# A nanobody against a Methylococcaceae UPF0225 protein

The target is SAMN02949497_2077, a UPF0225 family protein from Methylococcaceae. Its site consists mostly of β-strands, which present a mix of hydrophobic, polar and charged side chains, together with a cysteine-rich stretch near the C-terminus.

Target sequence: MDIFAPCVCGSGQLYGQCCGPLLSRQFPAPTPEALMRSRYTAFQLRDADYVRDTWDPAHCPAKLDFEGDARVWSKLDILATLGGGEDDQRGVVEFKAQFELGEDTYMIHEVSRFHRLEGRWVYLDGTIAYHGKIAHQGKTLANAPCPCGSGKKYKKCCG

Starting nanobody: EVQLVESGGGVVQPGGSLRLSCAASGFTLDDYLMYWYRQAAGIERELIARIANNGDLLYVDSVKGRFTISRDNSENTMYLQMNSLRAEDTGLYYCAKVNTKKDDDDDWFIWGQGTLVTVSS

The predicted pose of the binder on its target:
Amino acid sequence: MDIFAPCVCGSGQLYGQCCGPLLSRQFPAPTPEALMRSRYTAFQLRDADYVRDTWDPAHCPAKLDFEGDARVWSKLDILATLGGGEDDQRGVVEFKAQFELGEDTYMIHEVSRFHRLEGRWVYLDGTIAYHGKIAHQGKTLANAPCPCGSGKKYKKCCG
Amino acid sequence: EVQLVESGGGVVQPGGSLRLSCAASGFTLDDYLMYWYRQAAGIERELIARIANNGDLLYVDSVKGRFTISRDNSENTMYLQMNSLRAEDTGLYYCAKVNTKKDDDDDWFIWGQGTLVTVSS
Repeated sequence: MDIFAPCVCGSGQLYGQCCGPLLSRQFPAPTPEALMRSRYTAFQLRDADYVRDTWDPAHCPAKLDFEGDARVWSKLDILATLGGGEDDQRGVVEFKAQFELGEDTYMIHEVSRFHRLEGRWVYLDGTIAYHGKIAHQGKTLANAPCPCGSGKKYKKCCG
Repeated sequence: EVQLVESGGGVVQPGGSLRLSCAASGFTLDDYLMYWYRQAAGIERELIARIANNGDLLYVDSVKGRFTISRDNSENTMYLQMNSLRAEDTGLYYCAKVNTKKDDDDDWFIWGQGTLVTVSS
């Protein structure tokens, strides 16, 4: 990744001034928002080790790799944060992330929990508020199948 | 101790309106992200609206234009005004506060007990 390119996390900073130092383990993420941005970048770059290393071990999936994963992550919007300051032990990040799969665009809207583990921020888990196919300008396709695999229509499953 | 108490649920015909209340105690409401969720029979809870600590509002698409979240900080109470109600809005409605304190519990949110909304003809 070019350190002078805009960071793919959408922060408006250069990669070398945003997620790059975190993915290279030069610095731990200073906040849950910074960690969320770095994890999104790791998903886009298919860096499974970083995603695993920043996940609470008790909650991390046993199998975490990108084999057979055809998703191409395309956008991250941080919508809200709470907690996660220097004196906090927990923080929350609410975000929307988009990915392309084939010719379709999908979106995840998640409220994610973060906590300190031995002084560093790690991802704990998230409540999925919305997961499914979207149309132009981020609007949902109300009758589209939900990509979560529930078998329910998008508007009935994750909306 | 933190508590959330929902009220205002009831039975209403399609096209009708209800106003739900979430009375909070043990914390200051506008310091937190506050959510409304609903749960229909046989389905997991789903987010429907959020008011952020700075007042920013979010609605899921299925309720946009019909539901309005608000709060009254002097009463430490959050509200959900529900208009143009539909049968698919039937469910148990919960308010929720995000749990930002570390403890030994797995609590993701602090929930009220919920208030039932039934939309039927």

Residues are numbered sequentially along each chain, not by an antibody scheme. All structures and effects on binding here are computed predictions, not measurements. Each step mutates the baseline, meaning the best nanobody so far, and is compared with it.

## The CDRs against the target's strands

Step 1. What is your call on Arg50Lys in CDR2 with Asp107Gln in CDR3: keep, cut, or indifferent?

Result: Cut; predicted binding worsens sharply. In the baseline, Arg50 forms a salt bridge with target Glu94, while Asp107 only grazes target Arg90. The variant cannot be placed reliably on the target. Lysine keeps the charge but may lack the reach and hydrogen-bonding geometry of arginine, though either mutation could be responsible.

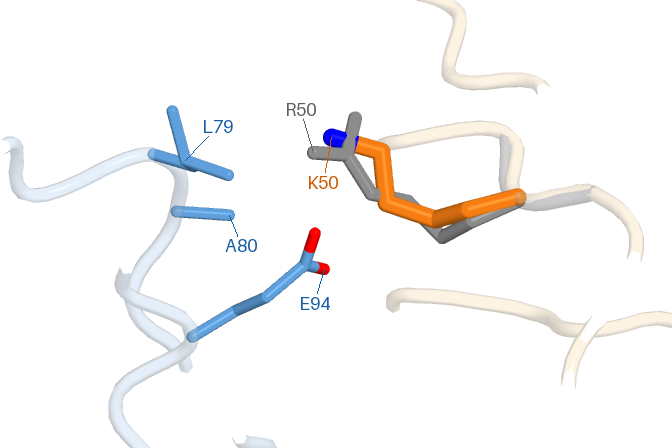
Arg50Lys laid onto the baseline pose near target Leu79, Ala80 and Glu94, with the old side chain gray, the new one orange and target residues blue. Dashes in these pictures mark polar contacts in a single prediction; only those that persist from model to model count as bonds in the text.

Step 2. Is Trp108Asn in CDR3 enhancing, neutral, or detrimental for affinity?

Result: Enhancing, as modelled, and Asn108 enters the baseline. Tryptophan rests against target Arg113. Asparagine lies against both Arg113 and Thr127 and hydrogen-bonds to them and to the target's Val111 backbone.

The nanobody also shifts. Its Asn53 meets target Leu82 as its Thr100 leaves that residue, and its Asn99 and Thr100 gain backbone hydrogen bonds to target Arg113 and Arg90, respectively. The smaller side chain may let CDR3 settle closer to the strands.

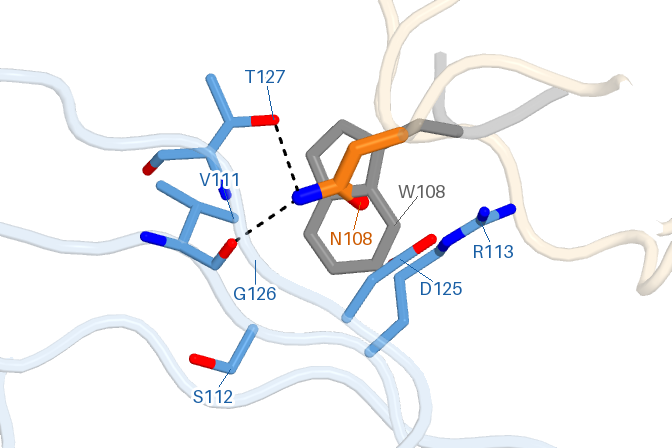
Trp108Asn beside target Val111, Arg113 and Thr127.

Step 3. Does the Phe109Gly variant, altered in CDR3, gain or lose affinity?

Result: It loses a great deal of predicted affinity and is dropped. The phenylalanine ring covers target Val111 and Thr127, and without it no convincing bound arrangement emerges. Glycine probably leaves that patch bare and may loosen the loop.

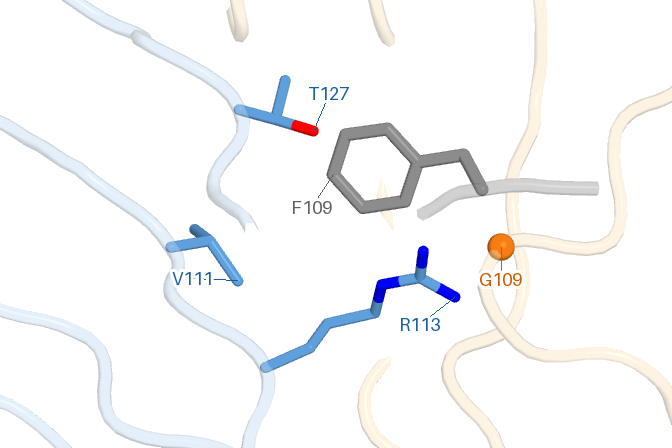
Phe109Gly with target Val111, Arg113 and Thr127.

Step 4. Keep, cut, or indifferent: Tyr35Leu in CDR1 with Asn53Asp in CDR2?

Result: Cut; computed binding is far worse, and the pose becomes uncertain. Tyr35 hydrogen-bonds to target Glu94 and leans on Val111, while Asn53 contacts target Leu82. Leucine cannot supply the hydrogen bond, and aspartate would put a charge beside a hydrophobic residue. Both are plausible costs, which this step cannot separate.

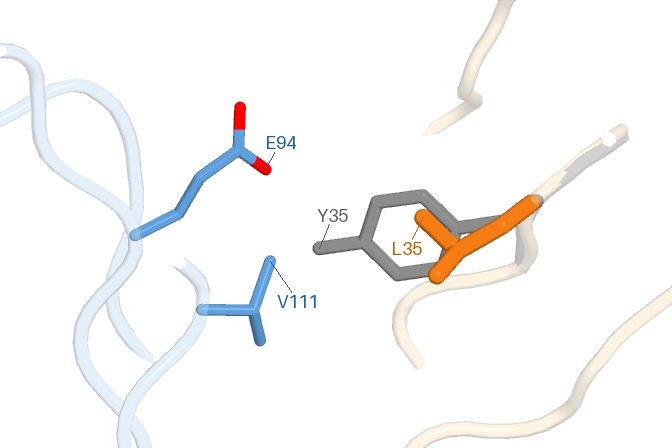
Tyr35Leu laid onto the baseline pose, with target Glu94 and Val111.

Step 5. How would you classify Thr100Ile in CDR3: enhancing, neutral, or detrimental?

Result: Enhancing; predicted affinity rises, and Ile100 is carried forward. Threonine's contact is a backbone hydrogen bond to target Arg90. Isoleucine instead nestles among target Leu82, Arg90 and Val92. It keeps threonine's β-branched shape but is wholly nonpolar, which likely suits this largely hydrophobic patch.

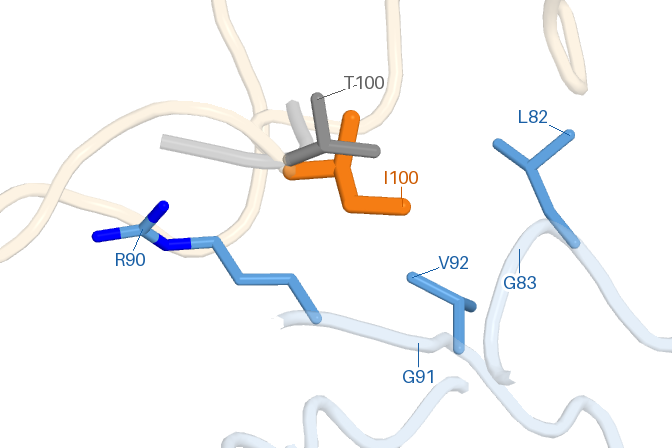
Thr100Ile among target Leu82, Arg90, Gly91 and Val92.

Step 6. Does Leu33Val in CDR1 gain or lose affinity for the target?

Result: It loses heavily in the prediction, so Leu33 stays. Leucine sits against target Ala80, whereas the valine variant finds no dependable pose. Valine is also hydrophobic but is shorter and branches nearer the backbone, suggesting that reach and shape matter here.

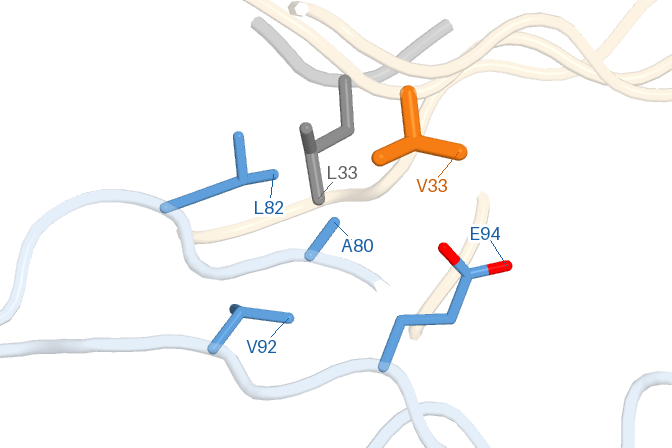
Leu33Val near target Ala80, Leu82, Val92 and Glu94.

## CDR3 and the flanking contacts

Step 7. What is your call on Leu58Asn in CDR2 with Asn108Gln in CDR3: keep, cut, or indifferent?

Result: Cut; modelled binding falls steeply. Leu58 presses against target His109, but asparagine only brushes His109 and Glu94. Gln108 gives up the bond to target Val111 yet remains well engaged, contacting Arg113 and hydrogen-bonding along the target from Asp125 to Thr127. Lost packing at position 58 is a reasonable suspect, although neither mutation is tested alone.

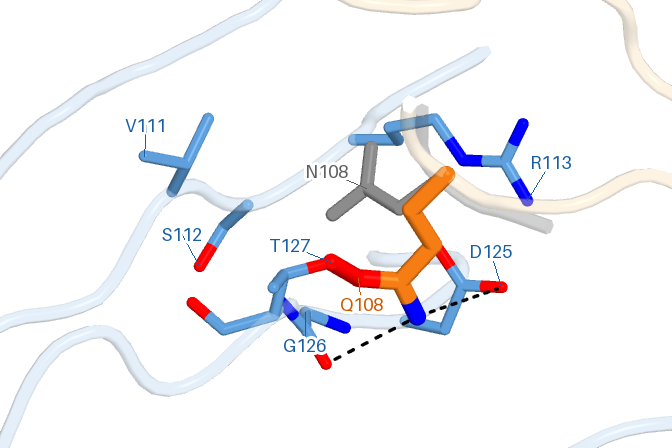
Asn108Gln with target Val111, Arg113, Asp125, Gly126 and Thr127.

Step 8. Is Lys102Phe in CDR3 enhancing, neutral, or detrimental?

Result: Neutral; predicted affinity is about the same, and the baseline stands. Lys102 makes a backbone hydrogen bond to target Arg90. Phenylalanine spreads over target Arg90, Arg113, Phe114, His115 and Leu124, but the pose moves and the binder's Ile100 loses contact with Arg90 and Val92. The gain and the loss may cancel.

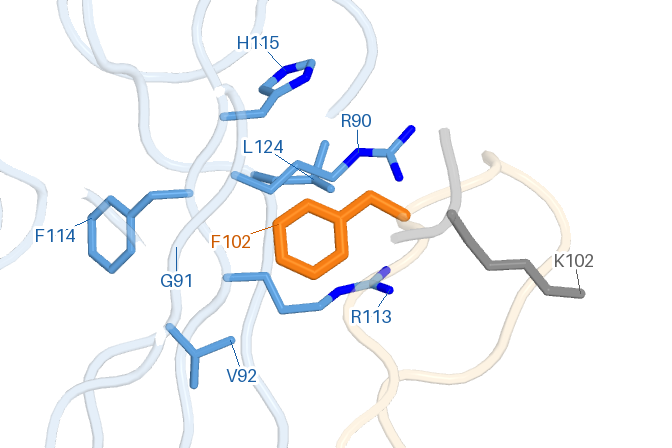
Lys102Phe near target Arg90, Arg113, Phe114, His115 and Leu124.

Step 9. Does combining Tyr32Pro in CDR1 with Asn108Trp in CDR3 gain or lose affinity?

Result: The variant loses much of its computed affinity and is set aside. Tyr32 lies against target Leu82, which proline scarcely reaches. Trp108 contacts target Arg90, Val92 and Arg113 but lacks asparagine's hydrogen bonds.

The pose shifts, bringing binder Tyr37 onto target Thr127 and binder Val98 onto Leu82. Meanwhile the binder loses Tyr35's packing against Glu94, Asn99's backbone bond to Arg113 and Phe109's contact with Val111. Step 2 already counts against tryptophan, and proline may add a penalty of its own.

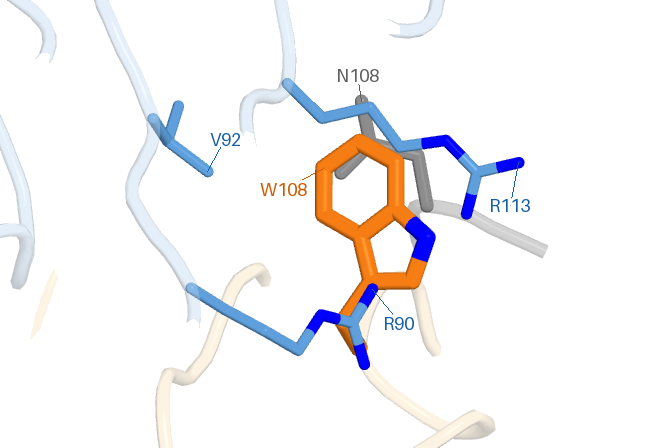
Asn108Trp near target Arg90, Val92 and Arg113, with the old binder laid onto the new pose.

Step 10. Keep, cut, or indifferent: Asp31Val in CDR1 with Val98Trp in CDR3?

Result: Cut; binding is expected to be far weaker, and no trustworthy pose remains. Asp31 only skims target Leu82, while Val98 fits against target Val92. Tryptophan may be too bulky for that space, but its effect is not isolated.

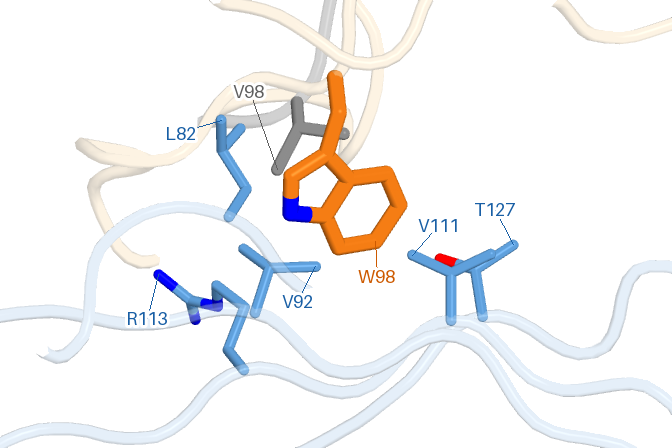
Val98Trp with target Leu82, Val92, Val111 and Arg113.

Step 11. How would you classify Tyr32Leu in CDR1: enhancing, neutral, or detrimental?

Result: Detrimental; predicted affinity falls, and Tyr32 stays. Tyrosine contacts target Leu82, whereas leucine makes no consistent contact. The neighboring binder residue Leu33 also comes away from target Ala80, so the ring may help position this part of CDR1.

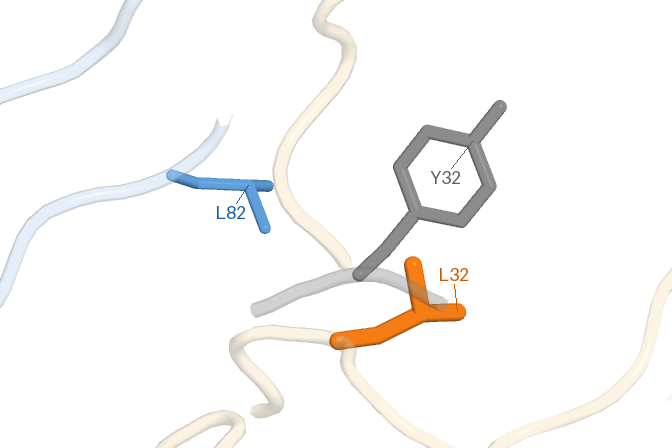
Tyr32Leu beside target Leu82.

## CDR3 beside the target's arginines

Step 12. Does the Asn108Leu variant gain or lose affinity?

Result: Neither; modelled affinity is essentially unchanged, and the baseline keeps Asn108. With a shift in pose, leucine lies against target Val111, Arg113 and Thr127, the residues to which asparagine hydrogen-bonds. Nonpolar packing can apparently replace those bonds, which suggests that the benefit in step 2 owes more to fit than to polarity.

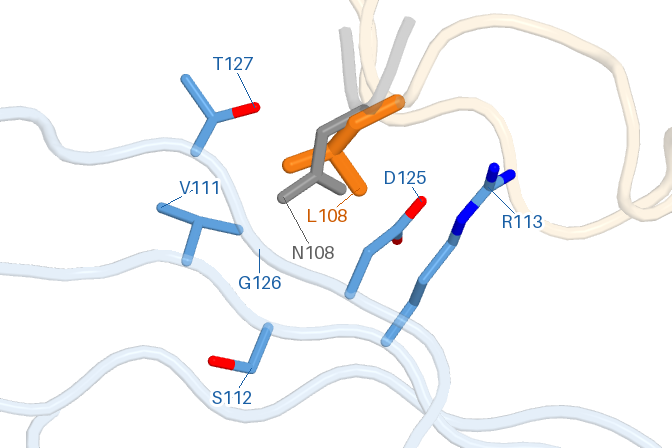
Asn108Leu with target Val111, Arg113 and Thr127.

Step 13. What is your call on Lys101Glu with Asn108Val, both in CDR3: keep, cut, or indifferent?

Result: Keep; predicted binding improves, and both mutations join the baseline. Lys101 hardly meets target Arg90, while Glu101 makes a backbone hydrogen bond to it. Val108 trades asparagine's hydrogen bonds for packing against target Val111, Arg113, Gly126 and Thr127. A negative charge may be more welcome near Arg90, and compact valine may fit the strand surface well, but the credit belongs to the pair.

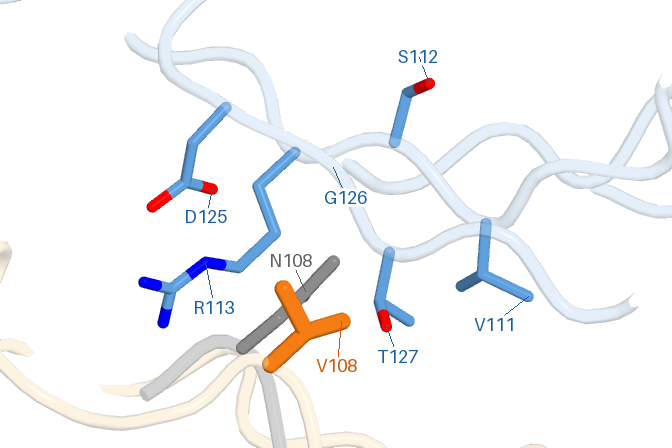
Asn108Val with target Val111, Arg113, Gly126 and Thr127.

## The rim of the interface

Step 14. Is Asp104Arg in CDR3 enhancing, neutral, or detrimental?

Result: Neutral for computed affinity, so Asp104 remains. Aspartate has no stable partner on the target. Arginine forms a salt bridge with target Asp56 and touches His59. Such a bridge may be worth little at the rim, where water competes for both charges.

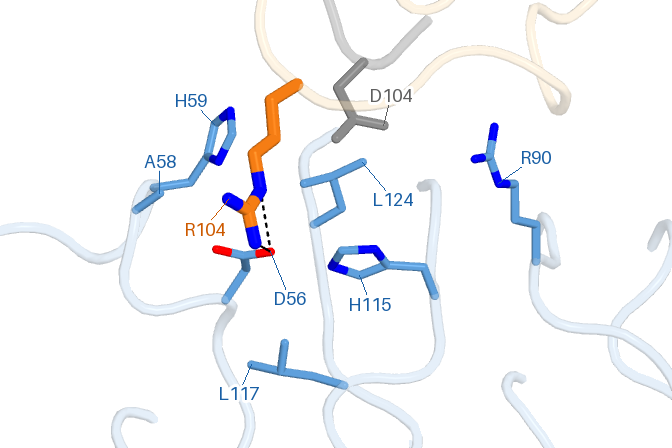
Asp104Arg near target Asp56, His59 and Leu124.

Step 15. Does Asp31Phe in CDR1 gain or lose affinity?

Result: Neither; predicted affinity holds roughly level, and the baseline is unchanged. Both side chains make only glancing contact with target Leu82, so the position probably lies too far out for this change in chemistry to matter.

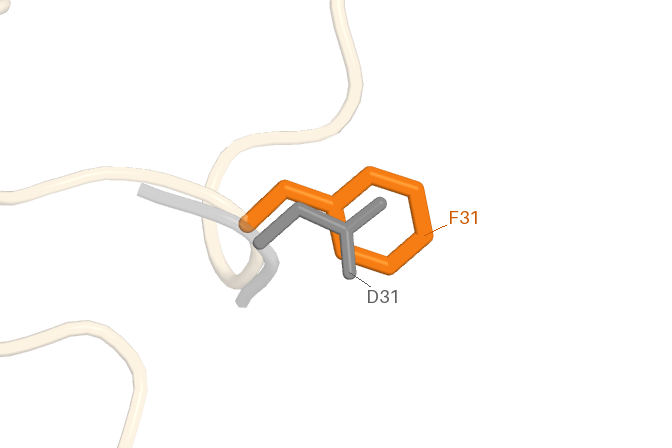
Asp31Phe, with no target residue close enough to be drawn.

Step 16. Keep, cut, or indifferent: Asp104Tyr in CDR3?

Result: Indifferent; modelled binding is flat, and the mutation is not retained. Unlike the unengaged aspartate, tyrosine rests on target His59 and Leu124. These peripheral contacts seem to add little.

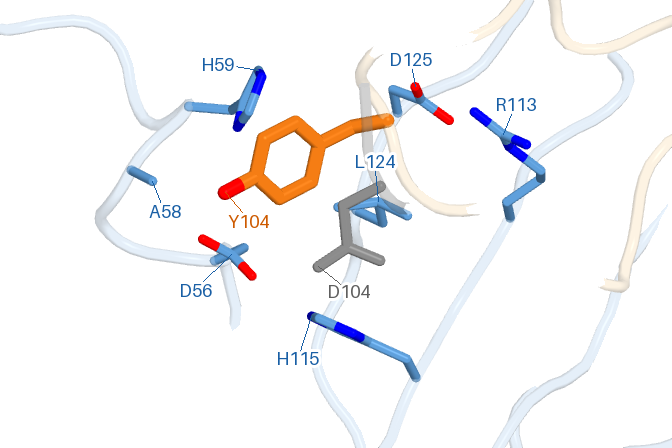
Asp104Tyr near target His59, His115 and Leu124.

Step 17. How would you classify Asp104Trp in CDR3: enhancing, neutral, or detrimental?

Result: Neutral; expected affinity is about the same, and the baseline stands. Where aspartate has no lasting contact, tryptophan lies against target His115 and Leu124 and makes a backbone hydrogen bond to Arg113. The contacts alone do not explain the lack of benefit.

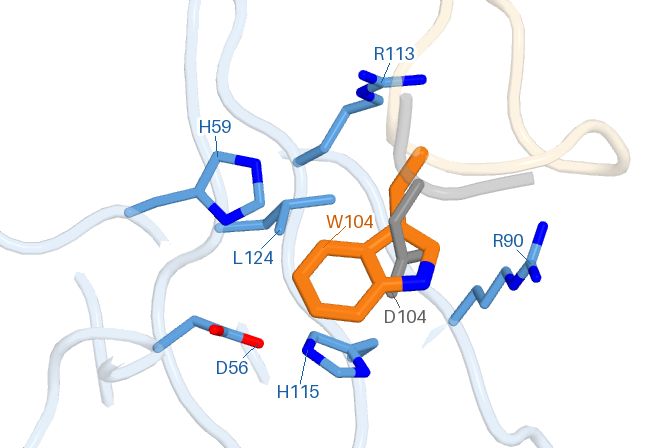
Asp104Trp near target Arg113, His115 and Leu124.

## The whole interface

The best design is the baseline from step 13. It differs from the start by Thr100Ile, Lys101Glu and Trp108Val, and is predicted to bind far better, with a confidently modelled interface.

Final nanobody: EVQLVESGGGVVQPGGSLRLSCAASGFTLDDYLMYWYRQAAGIERELIARIANNGDLLYVDSVKGRFTISRDNSENTMYLQMNSLRAEDTGLYYCAKVNIEKDDDDDVFIWGQGTLVTVSS

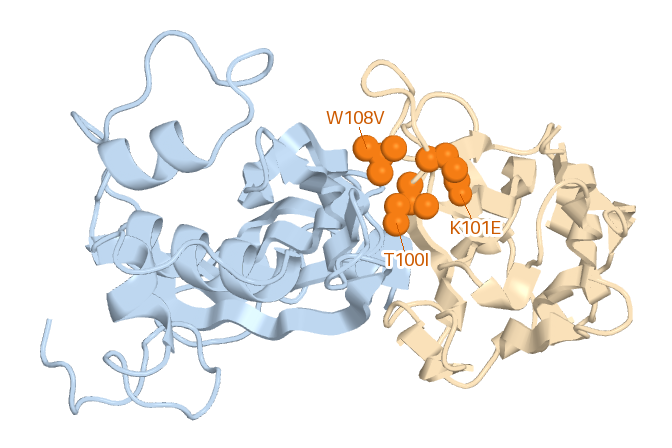
The whole final complex, with the target pale blue, the binder pale orange and the side chains that differ from the start as orange spheres.

The predictions favor a binder that covers the target's strands with well-fitted hydrophobic side chains. In CDR3, that means isoleucine at 100 against target Leu82 and Val92, valine at 98 against Val92, and phenylalanine at 109 over Val111 and Thr127. Position 108 accepts asparagine or leucine, and the best design pairs valine there with Glu101. Backbone hydrogen bonds from binder residues 99, 101 and 102 tie the loop to target Arg113 and Arg90.

In CDR1 and CDR2, they favor keeping Tyr32 and Leu33 near target Leu82 and Ala80. Paired mutations also suggest preserving Tyr35 and Arg50 as polar partners for target Glu94, and Leu58 against target His109.

They argue against trimming Leu33 or Phe109, and against tryptophan at 108 and possibly at 98. Extra contacts from binder positions 102 and 104 bring no predicted gain, so fit on the central strands appears to matter more than a wider rim.